The target was nitrogen fixation protein FixH from Cytophagales, possibly a single domain of it.

Target sequence: MAPPTSPRRNLWPHAIVATFVLFAAYIGTMVQQALRTSVDLVSPDYYQQELRFQQRLDAVARTAALPAPVRIHFEAAARRLQLTLPPALAGQPVQGTLQFFRPSDQRLDLRLPFAPAGQPPQQTLSTRALRPGLWRLRLDFTAAGQAYFLEKELTVE

Starting nanobody (numbered sequentially along the chain): QVQLQESGGGLVQAGGSLRLSCAASGISISNLALAWYRQTPGKQRERIAIIIKGEPPDYVDSVKGRFTISRDDAKNTMYLQMNSLIPEDTAVYYCNLDDINNPDGEPFWGRGTQVTVSS

Folding the sequences together gives this model.
């Protein structure tokens, strides 16, 4: 003899499903908390620093592999700095940043856009904004989706 | 003829704020490097802030977070908002306009405006 049916016979399966949903939500919450704890143990700064280091090494190697070098010509008496890209990078859009660091002074570092033009691609700058002394130039740029990087020391009169 | 007109200096209590202005005439500021310098007696003039079109502003560490350089190309004017002033900020402040992409040109300087911060 079959047991009498209740108006909500499917309540029992719904209760089981609801229990699984609540358990899954509980497990999901615990996993999320564990992931937050793991992220706290491994700083996002550390991960981003490692990625930037690897990207820098690739850019340095790519710059060194150019068939002709990036030329940096500094005329100290004329207060003039000229940066010339090799012909291999001609005809490509180039953008990037020039940074001037002063190793012996906590004064403001100078940041300039790098957007050379012409053939060969070239940008000429005044060094009047740089105080006399030793400066380190960092050139970061992208050409045709590829990153390039080099450094040079300058002595400003 | 290029003229720079500085304003906004004066006497202020420590912790106070001032806003310096440098209005230029005879030259457009749109493609120039814009900077504020300051000089205390017995010391060399130092650049404390610079803004170049296309890049974020740069500041010397002693003013970072307290001073804000800005530009209004429509008014041909640059500004220095100075907050949380301390007595060490007492100096003559100069505006400076320079075409870094023209090595043969001369930079332009204002006459300077005195800022005095009392304790």

All structures and binding effects here were computed rather than measured, so they may be mistaken.

## Candidate 1: position 50

Swapping the binder's Ile50 to His, in CDR2, diminished predicted affinity versus the baseline, at this point the starting design. A hydrophobic side chain became a polar ring, but neither version had a reliable pose, so contacts could not explain the drop.

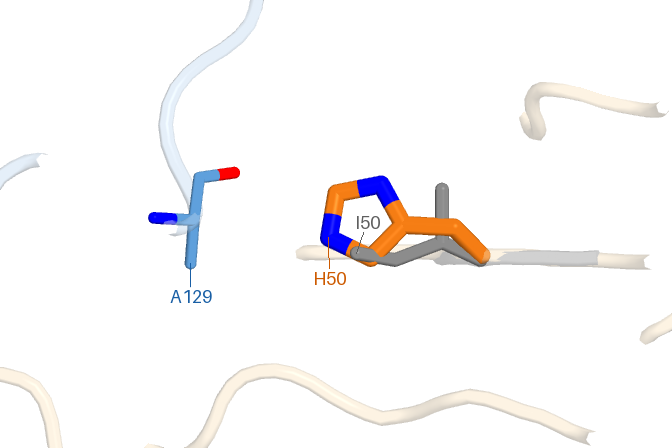
Ile50 to His near target Ala129, with the old binder laid onto the new pose, the old side chain gray, the new one orange and target residues blue. Dashes in these pictures mark polar contacts in a single prediction; the discussion ignores those that don't recur across predictions.

## Candidate 2: positions 104 and 107

The takeaway for Asp104 to Phe with Pro107 to Lys was that modelled binding deteriorated. These CDR3 swaps removed a negative charge and added a positive one. The binder's placement was uncertain both before and after, leaving the cause open.

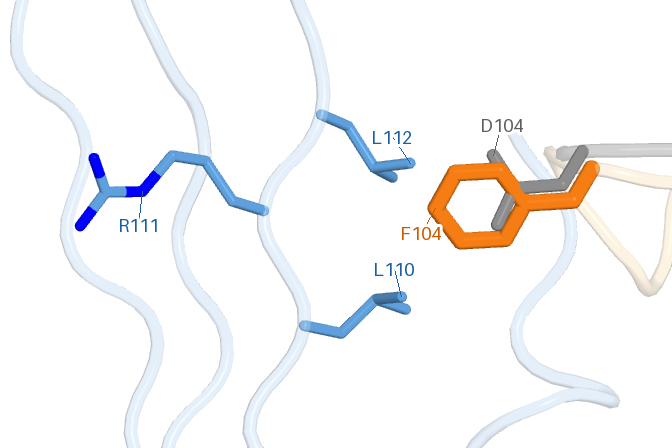
Asp104 to Phe with target Leu110, Arg111 and Leu112, the old binder laid onto the new pose.

## Candidate 3: positions 103 and 107

Binding after Pro103 to Thr and Pro107 to Thr was predicted to be reduced. Proline restricts the backbone, so these swaps may have loosened CDR3, though there was no dependable pose to check this against.

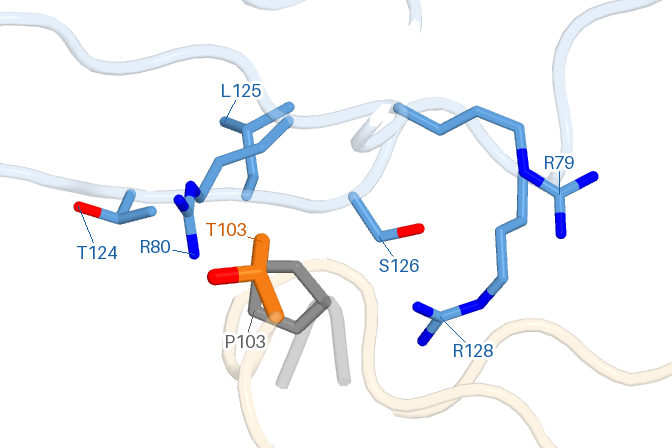
Pro103 to Thr, with target Arg79, Arg80, Thr124 to Ser126 and Arg128.

## Candidate 4: position 105

With Gly105 to Tyr, computed affinity fell below the baseline. The swap put a large ring at a flexible point in CDR3. The complex remained too uncertain to show why that scored poorly.

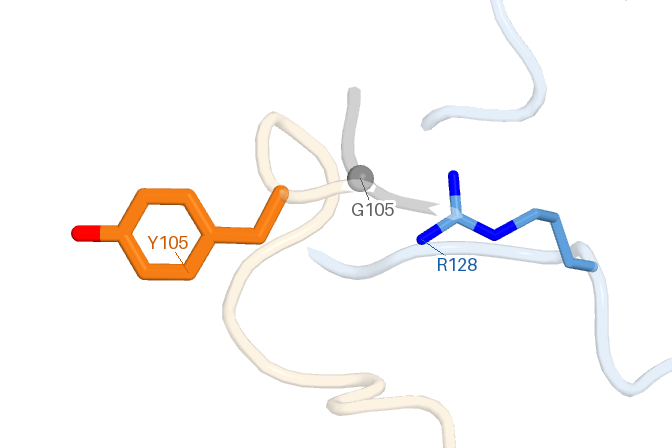
Gly105 to Tyr, with target Arg128.

## Candidate 5: positions 59 and 103

For Tyr59 to Lys in CDR2 with Pro103 to Ile in CDR3, the prediction was that binding deteriorated. Again no trustworthy pose emerged, and the effects of the two swaps could not be separated. The starting design remained the baseline.

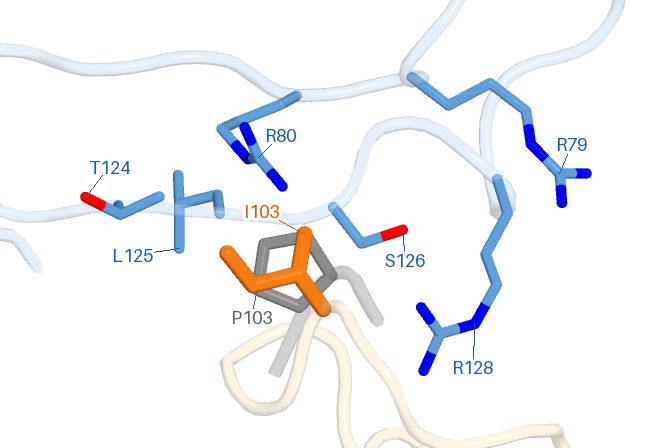
Pro103 to Ile, with target Arg79, Arg80, Thr124 to Ser126 and Arg128.

## Candidate 6: position 58

Binding after Asp58 to Asn was predicted to be greatly improved. The binder now settled into a credible pose, with Asn58 in CDR2 hydrogen bonding to the backbone of target Leu108 and lying against target Asp109. Asn is about the size of Asp but is neutral and can donate hydrogen bonds, so the swap probably relieved repulsion from Asp109 while suiting the nearby backbone. This became the baseline.

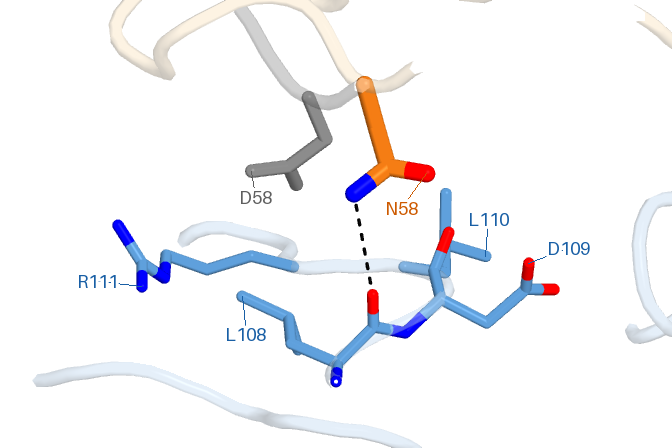
Asp58 to Asn, with target Leu108, Asp109, Leu110 and Arg111.

## Candidate 7: position 102

Asn102 to Ser left predicted affinity far below the new baseline. Asn102, in CDR3, had used its backbone to hydrogen bond with target Arg128, and with Ser the binder could no longer be placed reliably. Ser offers the same backbone groups, so that contact did not explain the loss. The Asn side chain may have helped shape the loop.

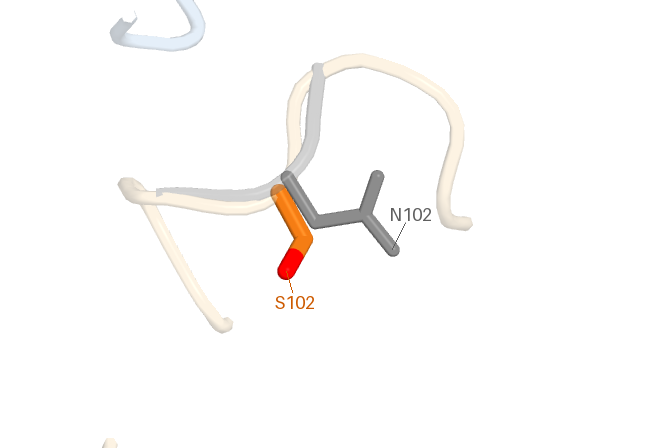
Asn102 to Ser, with no target residue close enough to draw.

## Candidate 8: positions 52 and 104

The takeaway for Ile52 to Val with Asp104 to Glu was that modelled binding improved. In CDR2, Ile52 had rested on target Leu112, while the smaller Val touched both Leu112 and Pro113. In CDR3, Glu104 kept the salt bridge that Asp had made with target Arg80. A snugger hydrophobic fit or the longer acid's reach could have helped, but neither swap was tested alone. Both entered the baseline.

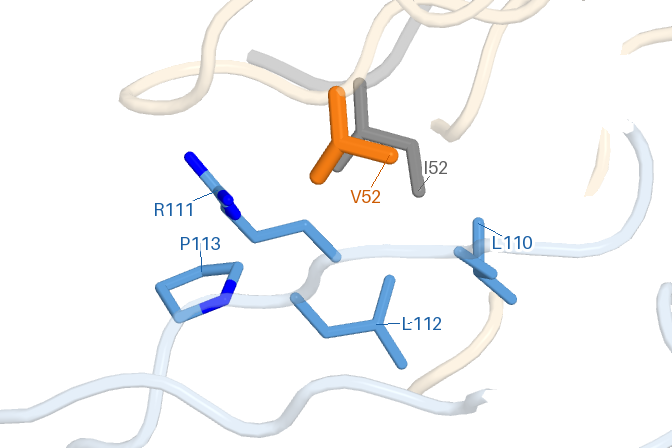
Ile52 to Val, with target Leu110, Arg111, Leu112 and Pro113.

## Candidate 9: position 55

Binding after Glu55 to Gln was predicted to be sharply reduced. Glu55, in CDR2, had lain across target Arg111, Leu112 and Pro113, and Gln kept the latter two but lost Arg111. Since Glu and Gln are nearly the same shape, the negative charge was probably what held this side chain against the arginine.

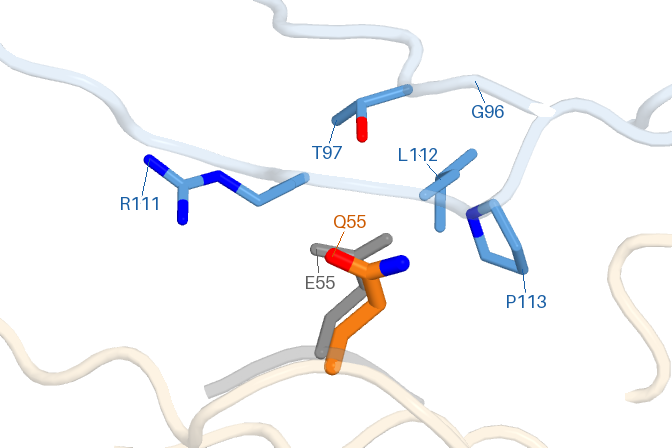
Glu55 to Gln, with target Gly96, Thr97 and Arg111 to Pro113.

## Candidate 10: positions 59 and 105

With Tyr59 to Asn and Gly105 to Arg, computed affinity diminished versus the baseline. Position 59 made no lasting target contact in either form, and position 105 kept its backbone hydrogen bond to target Arg128. Elsewhere in CDR3, Asn101 gained a hydrogen bond to target Gln123, but Asp99 and Asn102 lost their backbone bonds to Arg128. A bulky positive side chain near that arginine may have disturbed the loop, although a role for Asn59 could not be excluded.

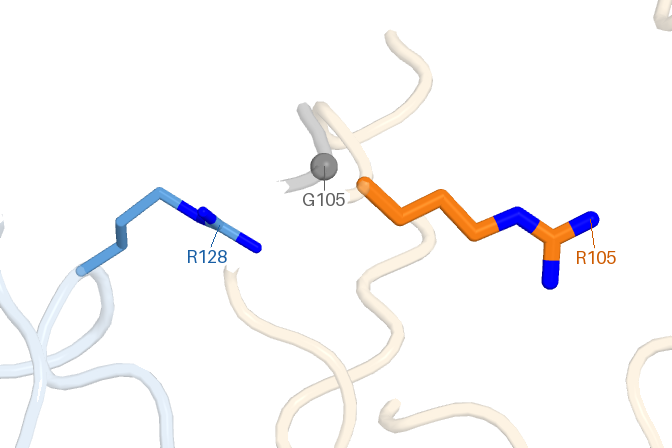
Gly105 to Arg, with target Arg128.

## Candidate 11: positions 98 and 100

For Asp98 to Tyr with Ile100 to Met, the prediction was that binding deteriorated badly. In the baseline's CDR3, Asp98 formed a salt bridge with target Arg128, while Ile100 sat against target Leu112 and Leu125 and paired backbone to backbone with Ser126. The candidate had no reliable pose. Losing the charge, trading a branched side chain for a flexible one, or both could have been responsible.

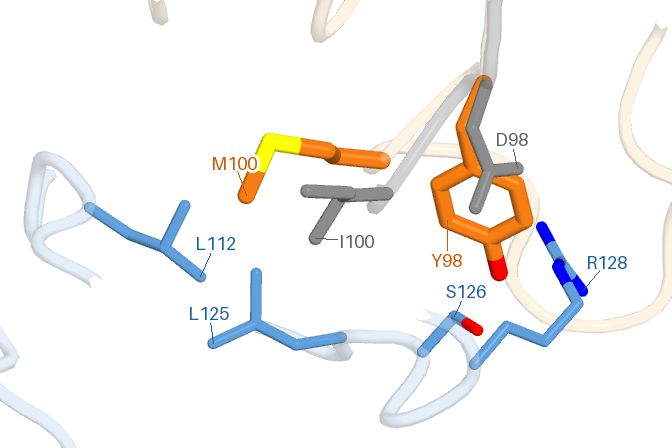
Ile100 to Met and Asp98 to Tyr, laid onto the earlier pose with target Leu112, Leu125, Ser126 and Arg128.

## Candidate 12: positions 52 and 59

Binding after Val52 to Phe and Tyr59 to Ile was predicted to be much reduced. Val52 had touched target Leu112 and Pro113, whereas Phe reached only Pro113, perhaps because the ring was too large for the space beside Leu112. Position 59 still had no persistent target contact, though an indirect effect was possible.

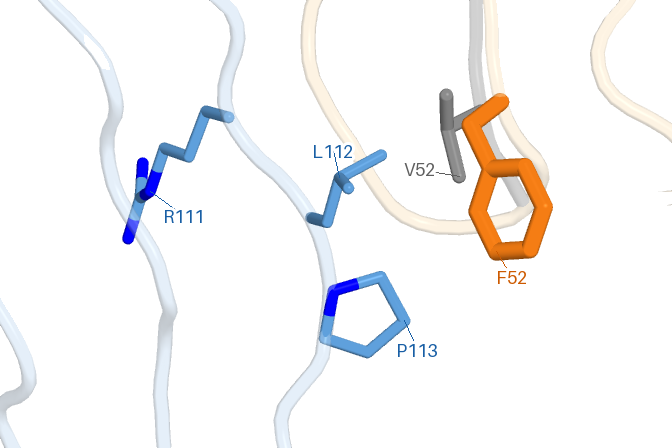
Val52 to Phe, with target Arg111, Leu112 and Pro113.

## Candidate 13: position 50

Ile50 to Leu put computed affinity far below the baseline. Ile50 had nestled against target Leu110, and with Leu the pose became uncertain. The two side chains match in size and hydrophobicity but branch at different points, which suggested that exact shape mattered here.

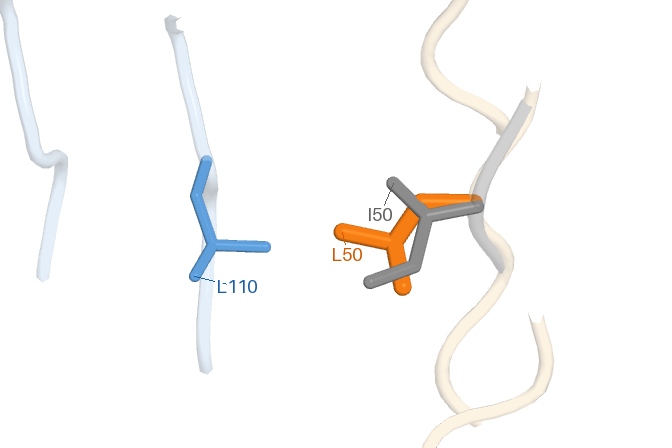
Ile50 to Leu, laid onto the earlier pose with target Leu110.

## Candidate 14: positions 100 and 105

The takeaway for Ile100 to Leu with Gly105 to Arg was that modelled binding deteriorated. Leu100 kept the contact with target Leu112 and the backbone pairing with Ser126, but touched Ala129 in place of Leu125. Arg105 retained the backbone bond to target Arg128, while the binder's Pro103 came away from target Arg80.

As in candidate 10, the binder's Asn101 gained a hydrogen bond to target Gln123, and its Asp99 and Asn102 lost theirs to Arg128. That repetition pointed to Arg105 as the source of the rearrangement, although it was never tested alone.

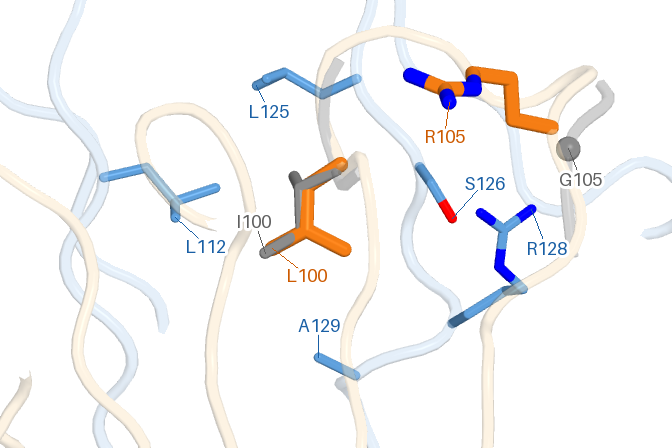
Ile100 to Leu and Gly105 to Arg, with target Leu112, Leu125, Ser126, Arg128 and Ala129.

## Candidate 15: positions 52 and 99

Binding after Val52 to Ala and Asp99 to Tyr was predicted to be greatly reduced. Val52 had covered target Leu112 and Pro113, and the backbone of Asp99 had bonded to target Arg128, but the candidate could not be placed with confidence. Ala may have been too small for the hydrophobic patch, or Tyr may have upset CDR3 by removing a negative charge near the arginine.

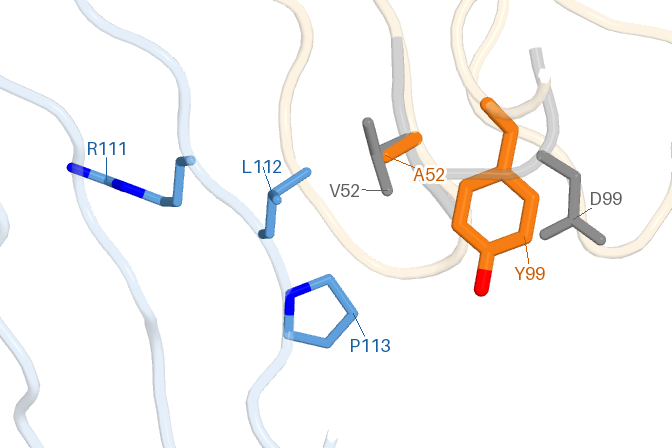
Asp99 to Tyr and Val52 to Ala, laid onto the earlier pose with target Arg111, Leu112 and Pro113.

## Candidate 16: positions 58 and 101

With Asn58 to Gln and Asn101 to Tyr, predicted affinity improved over the baseline. Asn58 had been resting on target Asp109. The longer Gln, still a neutral amide, lay against target Arg111 and hydrogen bonded to its backbone.

Asn101 had only grazed target Gln123, Thr124 and Leu125. Tyr packed against Gln123 and Leu125 and hydrogen bonded to the backbone of target Pro113, while the binder's Ile100 gave up its own contact with Leu125. A ring with a polar tip plausibly suited this mixed surface, but either swap could have driven the gain. Both were carried forward.

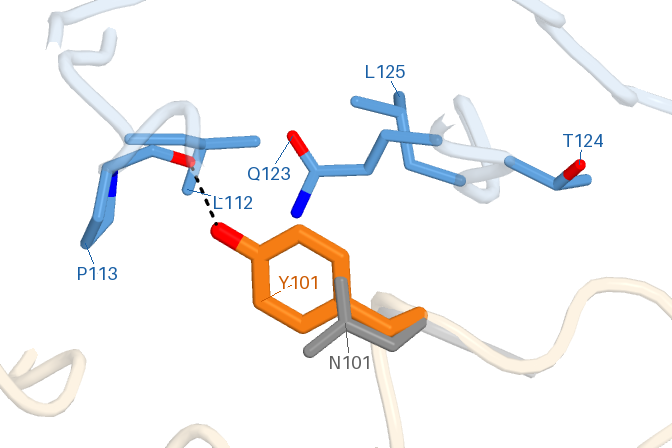
Asn101 to Tyr, with target Leu112, Pro113 and Gln123 to Leu125.

## Candidate 17: positions 102 and 104

For Asn102 to Ser with Glu104 to Asp, the prediction was that binding deteriorated. Ser102 kept the backbone bond to target Arg128, and Asp104 kept the salt bridge to target Arg80. The only contact lost was between the binder's Glu55 and target Pro113, which did not clearly account for the result.

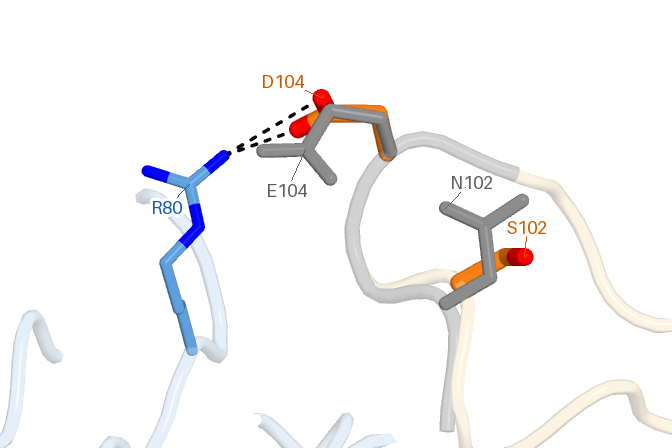
Glu104 to Asp and Asn102 to Ser, with target Arg80.

## Candidate 18: position 102

Binding after Asn102 to Ser alone was predicted to be reduced. Unlike in candidate 7, the pose held, as did the backbone bond to target Arg128. The contacts therefore gave no explanation, though a role for Asn in shaping the loop remained plausible. Since Ser102 was unfavorable by itself, candidate 17 said little about Asp104.

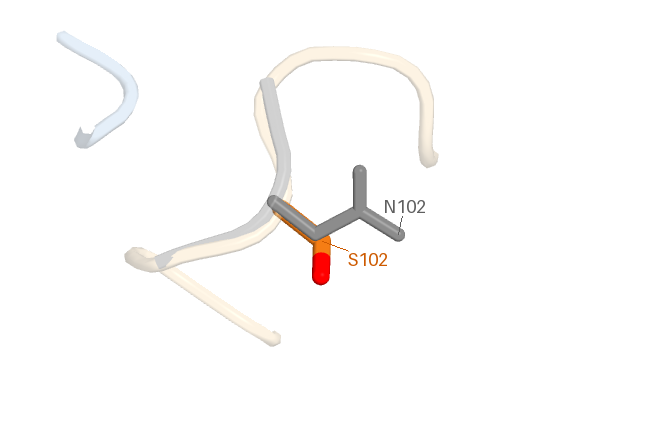
Asn102 to Ser, with no target residue near enough to be shown.

## The resulting design

Candidate 16 was the best overall, with a confidently modelled interface and far better predicted binding than the start. Its net swaps were Ile52 to Val, Asp58 to Gln, Asn101 to Tyr and Asp104 to Glu.

Final sequence: QVQLQESGGGLVQAGGSLRLSCAASGISISNLALAWYRQTPGKQRERIAIIVKGEPPQYVDSVKGRFTISRDDAKNTMYLQMNSLIPEDTAVYYCNLDDIYNPEGEPFWGRGTQVTVSS

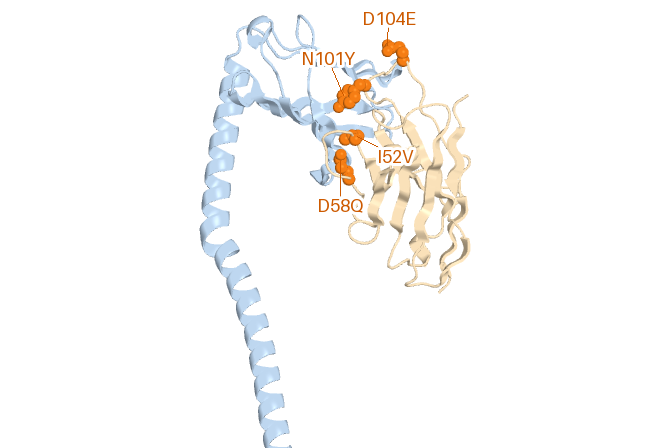
The whole final complex, with the target pale blue, the binder pale orange and side chains that differ from the start as orange spheres.

## What the target wanted

The predictions favored acidic side chains facing the target's arginines. In the final model, the binder's Glu55 formed a salt bridge with Arg111, Asp98 with Arg128, Glu104 with Arg80 and framework Asp61 with Arg107. Near the target's acidic Asp109 the preference changed: binder position 58 did better as a neutral amide able to bond to the target backbone, and framework Arg47 supplied the opposite charge.

Against target Leu110, Leu112 and Leu125, the models favored closely fitted hydrophobic groups. These were the branched Ile50, Val52 and Ile100, along with Tyr101, whose hydroxyl could also reach the backbone of target Pro113.

They also favored preserving the shape of CDR3. The backbones of Asp99, Asn102, Pro103 and Gly105 all hydrogen bonded to target Arg128, Pro107 leaned on it, and Ile100 paired with target Ser126.

The clearest swaps to avoid, each predicted to weaken binding on its own, were Glu55 to Gln, Ile50 to Leu or His, Asn102 to Ser and Gly105 to Tyr. Arg at 105, Phe or Ala at 52, Leu or Met at 100, and Tyr at 98 or 99 also looked unfavorable, but only in paired swaps.